# Mutating a minibinder against SarZ, step by step

The target is the HTH-type transcriptional regulator SarZ from Paenibacillus.

Target sequence: MGNDNIGSIASSYMQLLPLLYRAMDDPQRGSGGWKAPADITHLQIHILEELYRHEDGIAMTPLSRVIRVSKQQLTPLIAKLEEKGYVGKQAGETDKRLVLLRLTEKGRAMVLERWGGFHASLRVRLERLGDEDRTDLAFAIDKMARILGRLPDPEAEA

Starting binder sequence: QASDLALLFSPVGFVFVDIGKKMDRYGGEEALPLIERLAEILSGFTTVEAHRYLDSFDRDLDEAEPRKMSREEWIRFFEDEIRRLERLLDEKNR

Modelled complex:
Amino acid sequence: MGNDNIGSIASSYMQLLPLLYRAMDDPQRGSGGWKAPADITHLQIHILEELYRHEDGIAMTPLSRVIRVSKQQLTPLIAKLEEKGYVGKQAGETDKRLVLLRLTEKGRAMVLERWGGFHASLRVRLERLGDEDRTDLAFAIDKMARILGRLPDPEAEA
Amino acid sequence: QASDLALLFSPVGFVFVDIGKKMDRYGGEEALPLIERLAEILSGFTTVEAHRYLDSFDRDLDEAEPRKMSREEWIRFFEDEIRRLERLLDEKNR
């Protein structure tokens, strides 16, 4: 009990995320809220967001590992996104036989629009803080990101 | 406890956070037991299954929001969603 630092950290982290979401939530949801096109699923949206993190592209196998779906499940999702103009394919720079998946300009614009409401809401909330609190928050976020970056990532293996 | 952190950064964890945020927003502290239950059930789901449920949950939420329900009505709504999710888990485990 007295040395259960891991349990205390886990509890504090589980409580942190709702606080962040409430700070960023706009009660007038329609003015700051983004809605996906009717023909795109949440899984496809998350794939597009992951592709945004890979400006130079990512191959099918590593993408399937990050999303934790099989390549057989991922293939039709990518085909649909390509058909709708959100995703394109390109040859790898070092290995031209690799096919890399990237966002098109349409795909990038959709992700940026989705994130823009989040950024606008967060900016409004952060402007309410004093300079010292913003400095402390920036340090805390940076420290947390560096430490959490050391946690192992589970990977889907075949 | 360390596995809870790994869940939060998994693709299923993103579904948990998304739904949990909405439960907290509309149900407040009374939703906390449901949010805990949600985490337990979703840990048994694959990425595809969890996101498919999120699609259906958001449709249900879109229909409910205009009704301007009370907190008690929201808690009942979330209880019904949890029961539906439990049935989905039971069906996949047959």

Every structure, gain, loss and neutral result here is computed rather than measured.

## Step 1: L8→F and L54→Q

For L8→F with L54→Q, the prediction against SarZ is strongly unfavorable. In the starting binder, L8 on helix 1 rests against target Y13, and L54 on helix 4 against target H42. The variant cannot be placed reliably, and neither mutation can be blamed alone. The start remains the incumbent, the best design so far.

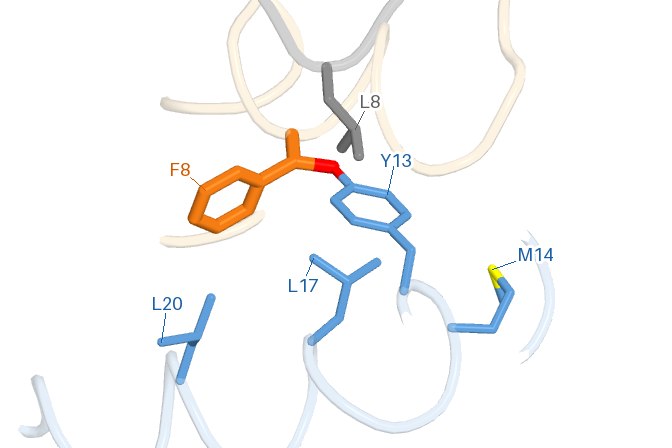
L8→F, with the old side chain gray, the new one orange, and target Y13, M14, L17 and L20 blue. Only one of the repeated predictions is pictured each time, with dashes for its possible hydrogen bonds; the text counts only contacts that most of the models share.

## Step 2: P11→E

With P11→E, the binder is predicted to grip SarZ far worse. P11, on helix 2, nestles against target I67 and R68, whereas the variant has no dependable binding geometry. Glutamate could in principle pair with arginine, but proline's compact, rigid ring may matter more here.

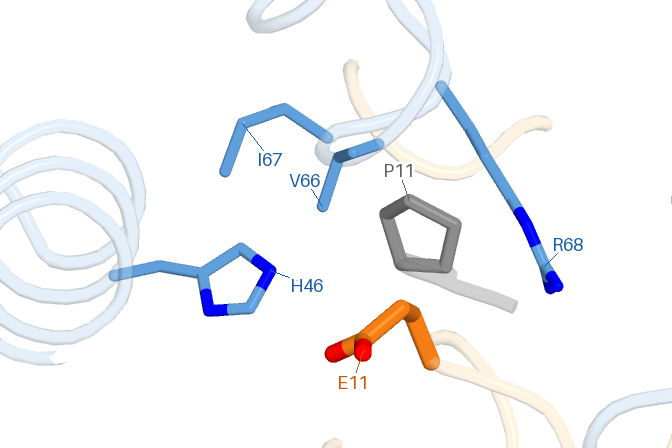
P11→E beside target H46, V66, I67 and R68.

## Step 3: D55→N

D55→N is computed to be highly unfavorable for binding. On helix 4, D55 touches target T41 and H42 and hydrogen-bonds to the H42 backbone. The variant's placement is uncertain. Since asparagine is similar in size, the site probably depends on the carboxylate's charge or its strength as a hydrogen-bond acceptor.

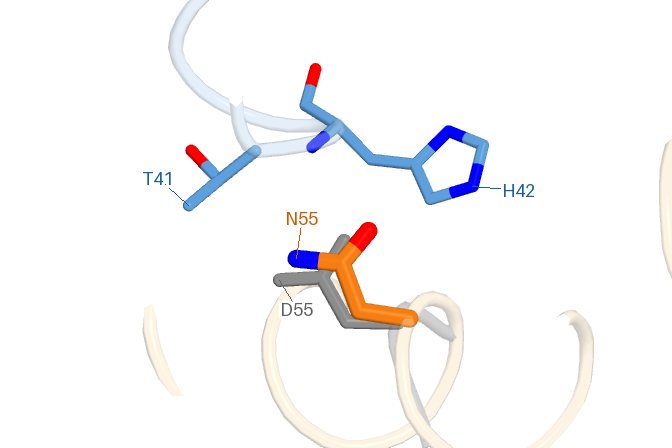
D55→N laid onto the incumbent's pose, with target T41 and H42.

## Step 4: D58→L

The forecast for D58→L against SarZ is sharply unfavorable. D58, also on helix 4, hydrogen-bonds to target H42. Leucine's side chain cannot make that bond, a plausible cause, though there is no trustworthy model of the new complex.

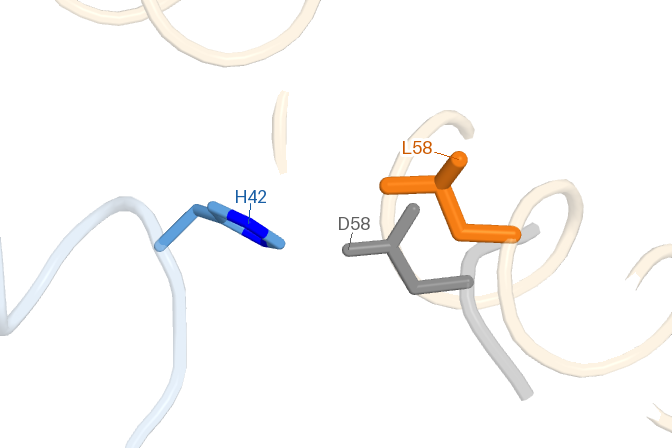
D58→L beside target H42.

## Step 5: L8→V and E65→W

With L8→V and E65→W, the binder is expected to hold SarZ less well. Valine shortens the side chain facing target Y13, while tryptophan adds bulk where helix 4 only grazes target R29. No clear pose emerges, so contacts cannot apportion the loss.

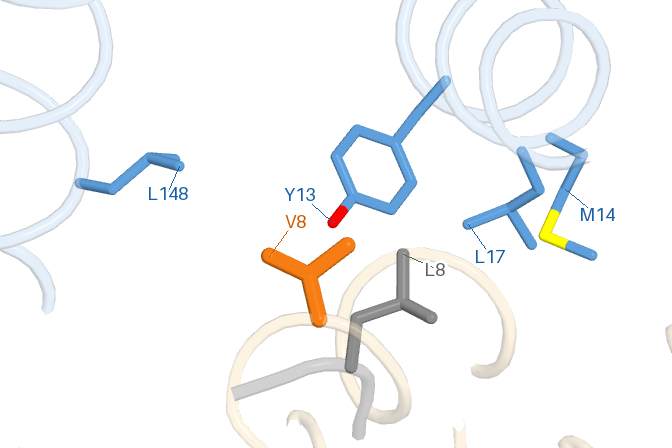
L8→V among target Y13, M14, L17 and L148.

## Step 6: F9→Y

F9→Y is unfavorable for predicted binding. F9, on helix 1, lies against target Y13 and L148. The variant's position is unresolved, but the added hydroxyl may be costly to bury in this largely nonpolar patch. The start is still the incumbent.

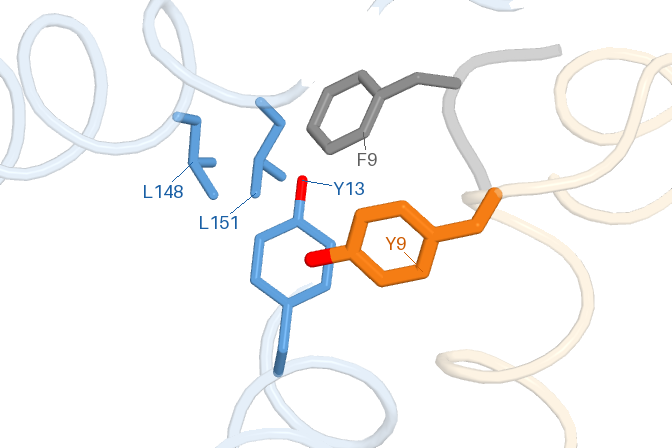
F9→Y laid onto the incumbent's pose, with target Y13, L148 and L151.

## Step 7: K21→F

For K21→F, the computed effect on SarZ binding is favorable. The helix 2 lysine only brushes target Y21 and D25, whereas phenylalanine packs against both and against target R22. A broad ring probably covers this surface better than a flexible, charged chain. This variant becomes the incumbent.

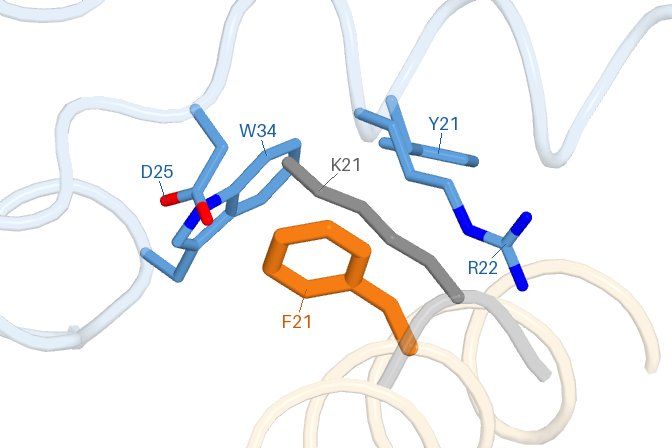
K21→F among target Y21, R22, D25 and W34.

## Step 8: L54→Y and D58→Y

With L54→Y and D58→Y, the modelled grip is far weaker. In the incumbent, both positions contact target H42, and D58 also leans on target K35. The variant finds no convincing pose. Two large rings may crowd the site, or the aspartate's hydrogen bond may be missed, as suggested in step 4.

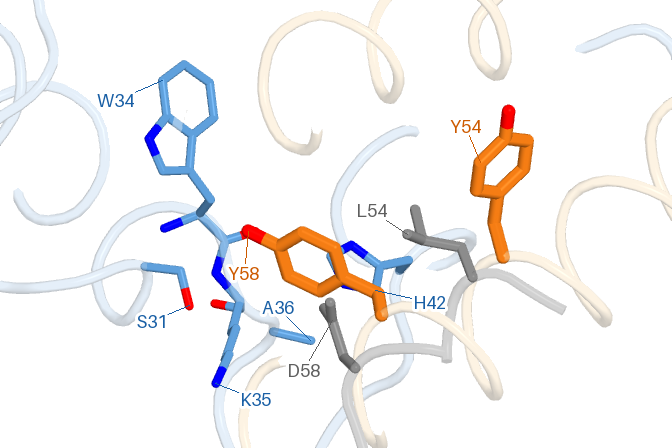
L54→Y and D58→Y laid onto the incumbent's pose, with target S31, W34, K35, A36 and H42.

## Step 9: L8→Q

L8→Q is predicted to be roughly neutral for binding. The incumbent's L8 touches target M14 and L17, while glutamine keeps no lasting contact. That packing appears dispensable, hinting that the losses in steps 1 and 5 may owe more to the accompanying mutations. L8 stays.

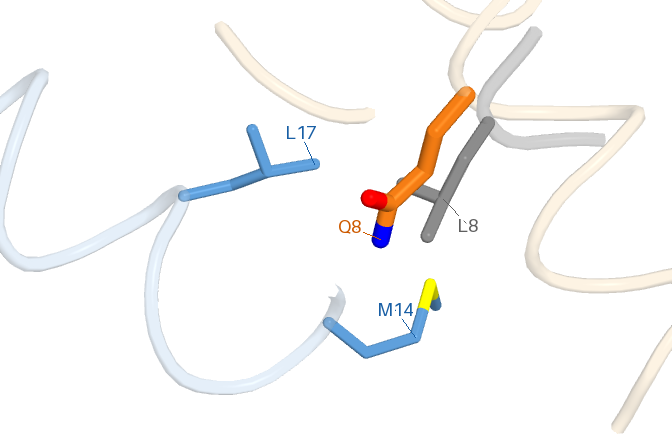
L8→Q beside target M14 and L17.

## Step 10: F14→L

Against SarZ, F14→L draws a very unfavorable prediction. F14, on helix 2, presses on target H46. Leucine has no consistent partner, and a new contact between binder S10 and target R68 does not compensate. Leucine may simply be too short to reach H46, and the mutation is dropped.

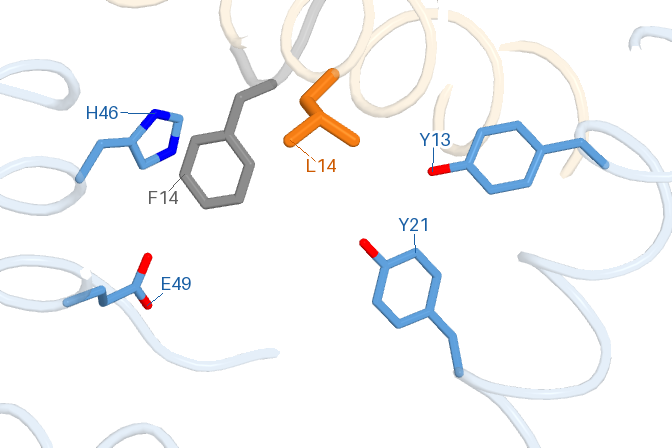
F14→L among target Y13, Y21, H46 and E49.

## Step 11: F14→R and D24→Y

With F14→R and D24→Y, both on helix 2, the binder is predicted to grip SarZ better. R14 preserves the packing against target H46 and adds a salt bridge to target E49, despite the like charge of target R53 nearby. Y24 trades aspartate's salt bridge with target R22 for packing against target P18, Y21 and R22.

Elsewhere, binder F21 reaches target M24, binder K22 hydrogen-bonds to the backbone of target W34, and binder L8 leaves target M14. Arginine's reach and tyrosine's broad face may both help, but neither is tested alone. Both enter the incumbent.

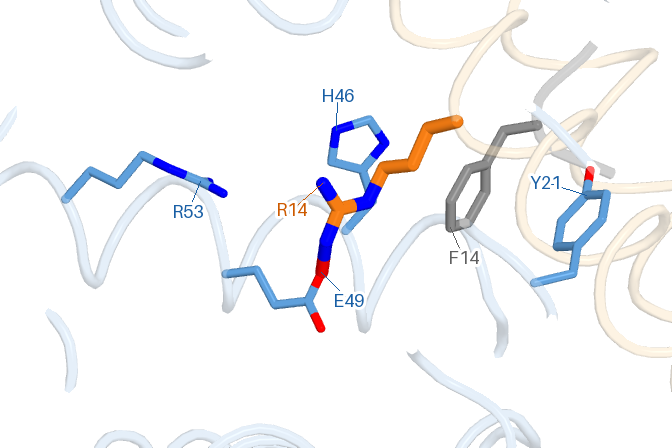
F14→R among target Y21, H46, E49 and R53.

## Step 12: L32→I

L32→I is about neutral for computed binding. On helix 3, leucine scarcely reaches target P18, while isoleucine settles against it. This small extra contact seems to add little, and the incumbent stands.

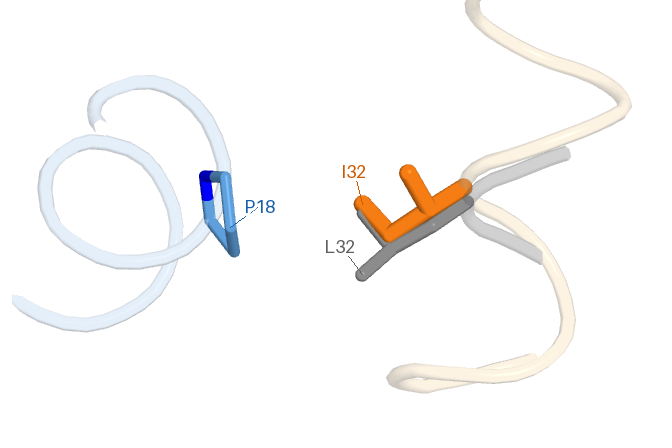
L32→I beside target P18.

## Step 13: L5→I

For L5→I, the prediction is essentially no effect on SarZ binding. This helix 1 position exchanges contact with target I9 for target Y13 and L148, plausibly an even trade of nonpolar packing. L5 is retained.

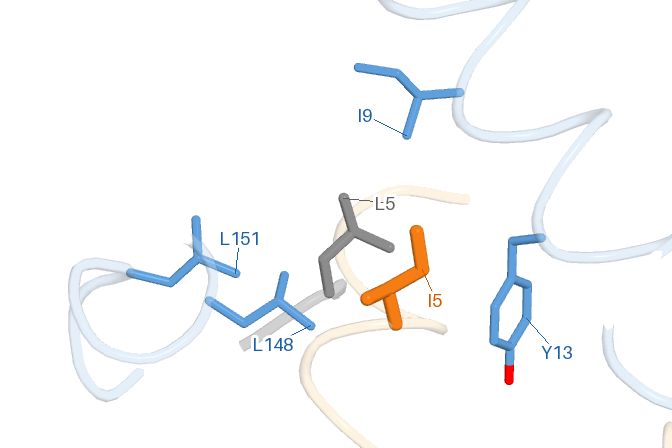
L5→I among target I9, Y13, L148 and L151.

## Step 14: V17→F

With V17→F, the binder is expected to hold SarZ more tightly. The helix 2 valine only skims target Y21. Phenylalanine packs against target L17, Y21 and M24, likely filling space that valine leaves empty. Binder F17 and F21 each gain a backbone hydrogen bond to target Y21, and binder F16 now meets target M14. The mutation joins the incumbent.

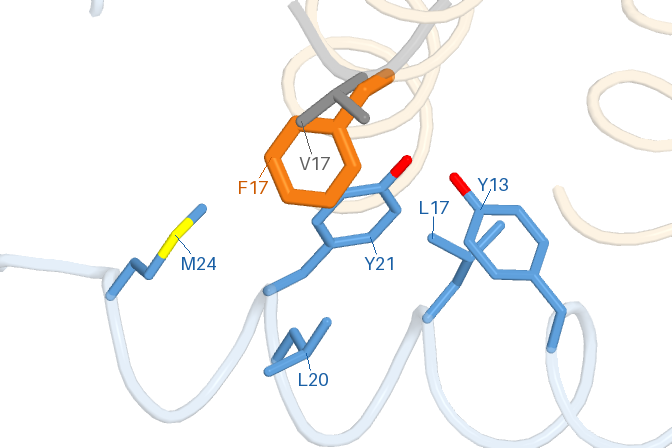
V17→F among target Y13, L17, L20, Y21 and M24.

## Step 15: D4→L

D4→L is close to neutral for modelled binding. D4 sits in a binder loop with no persistent target contact, while leucine touches target A10. Alanine may offer too little surface to matter, and the mutation is not kept.

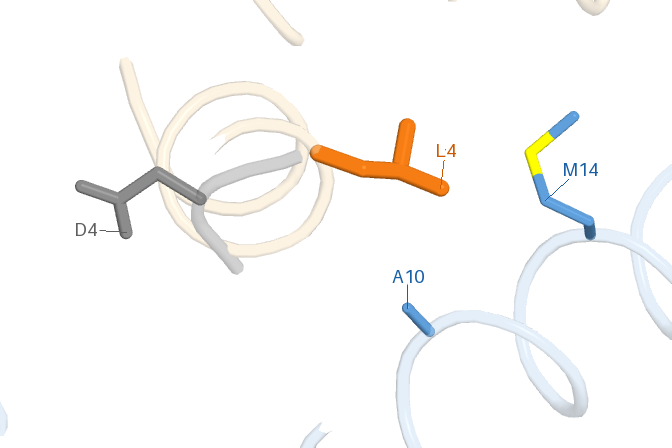
D4→L with the old binder laid onto the new pose, beside target A10 and M14.

## The resulting design

The best design is the incumbent from step 14, carrying F14→R, V17→F, K21→F and D24→Y. It is predicted to bind far better than the start, with a confidently modelled interface.

Final binder sequence: QASDLALLFSPVGRVFFDIGFKMYRYGGEEALPLIERLAEILSGFTTVEAHRYLDSFDRDLDEAEPRKMSREEWIRFFEDEIRRLERLLDEKNR

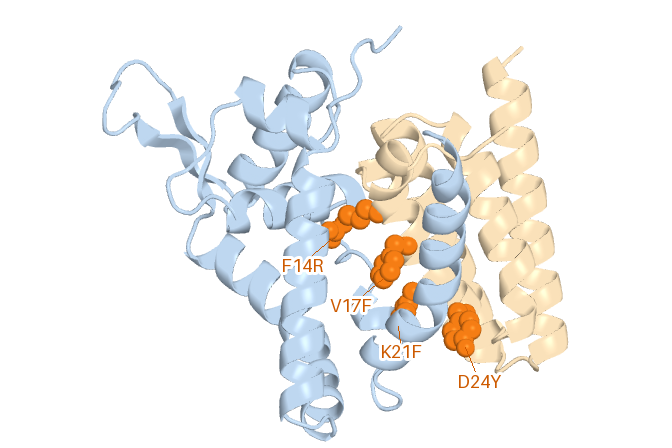
The final complex, with SarZ pale blue, the binder pale orange, and side chains that differ from the start as orange spheres.

## What SarZ wants from a binder

The predictions favor aromatic side chains on binder helix 2 around target Y21: phenylalanine at 17 and 21, each helpful as a single mutation, and tyrosine at 24, supported only together with R14. Position 14 appears to need enough reach to contact target H46, which phenylalanine and arginine provide and leucine does not.

They also favor keeping binder F9 against target Y13 and L148, binder P11 against target I67 and R68, and binder D55 and D58 at target H42. Avoid a hydroxyl at 9, glutamate at 11, and uncharged replacements for those aspartates, even one as conservative as D55→N. Keeping binder L54 is prudent, although it changes only in paired mutations. The single mutations at binder positions 4, 5, 8 and 32 make little predicted difference, so an added contact is not by itself a reason to expect tighter binding.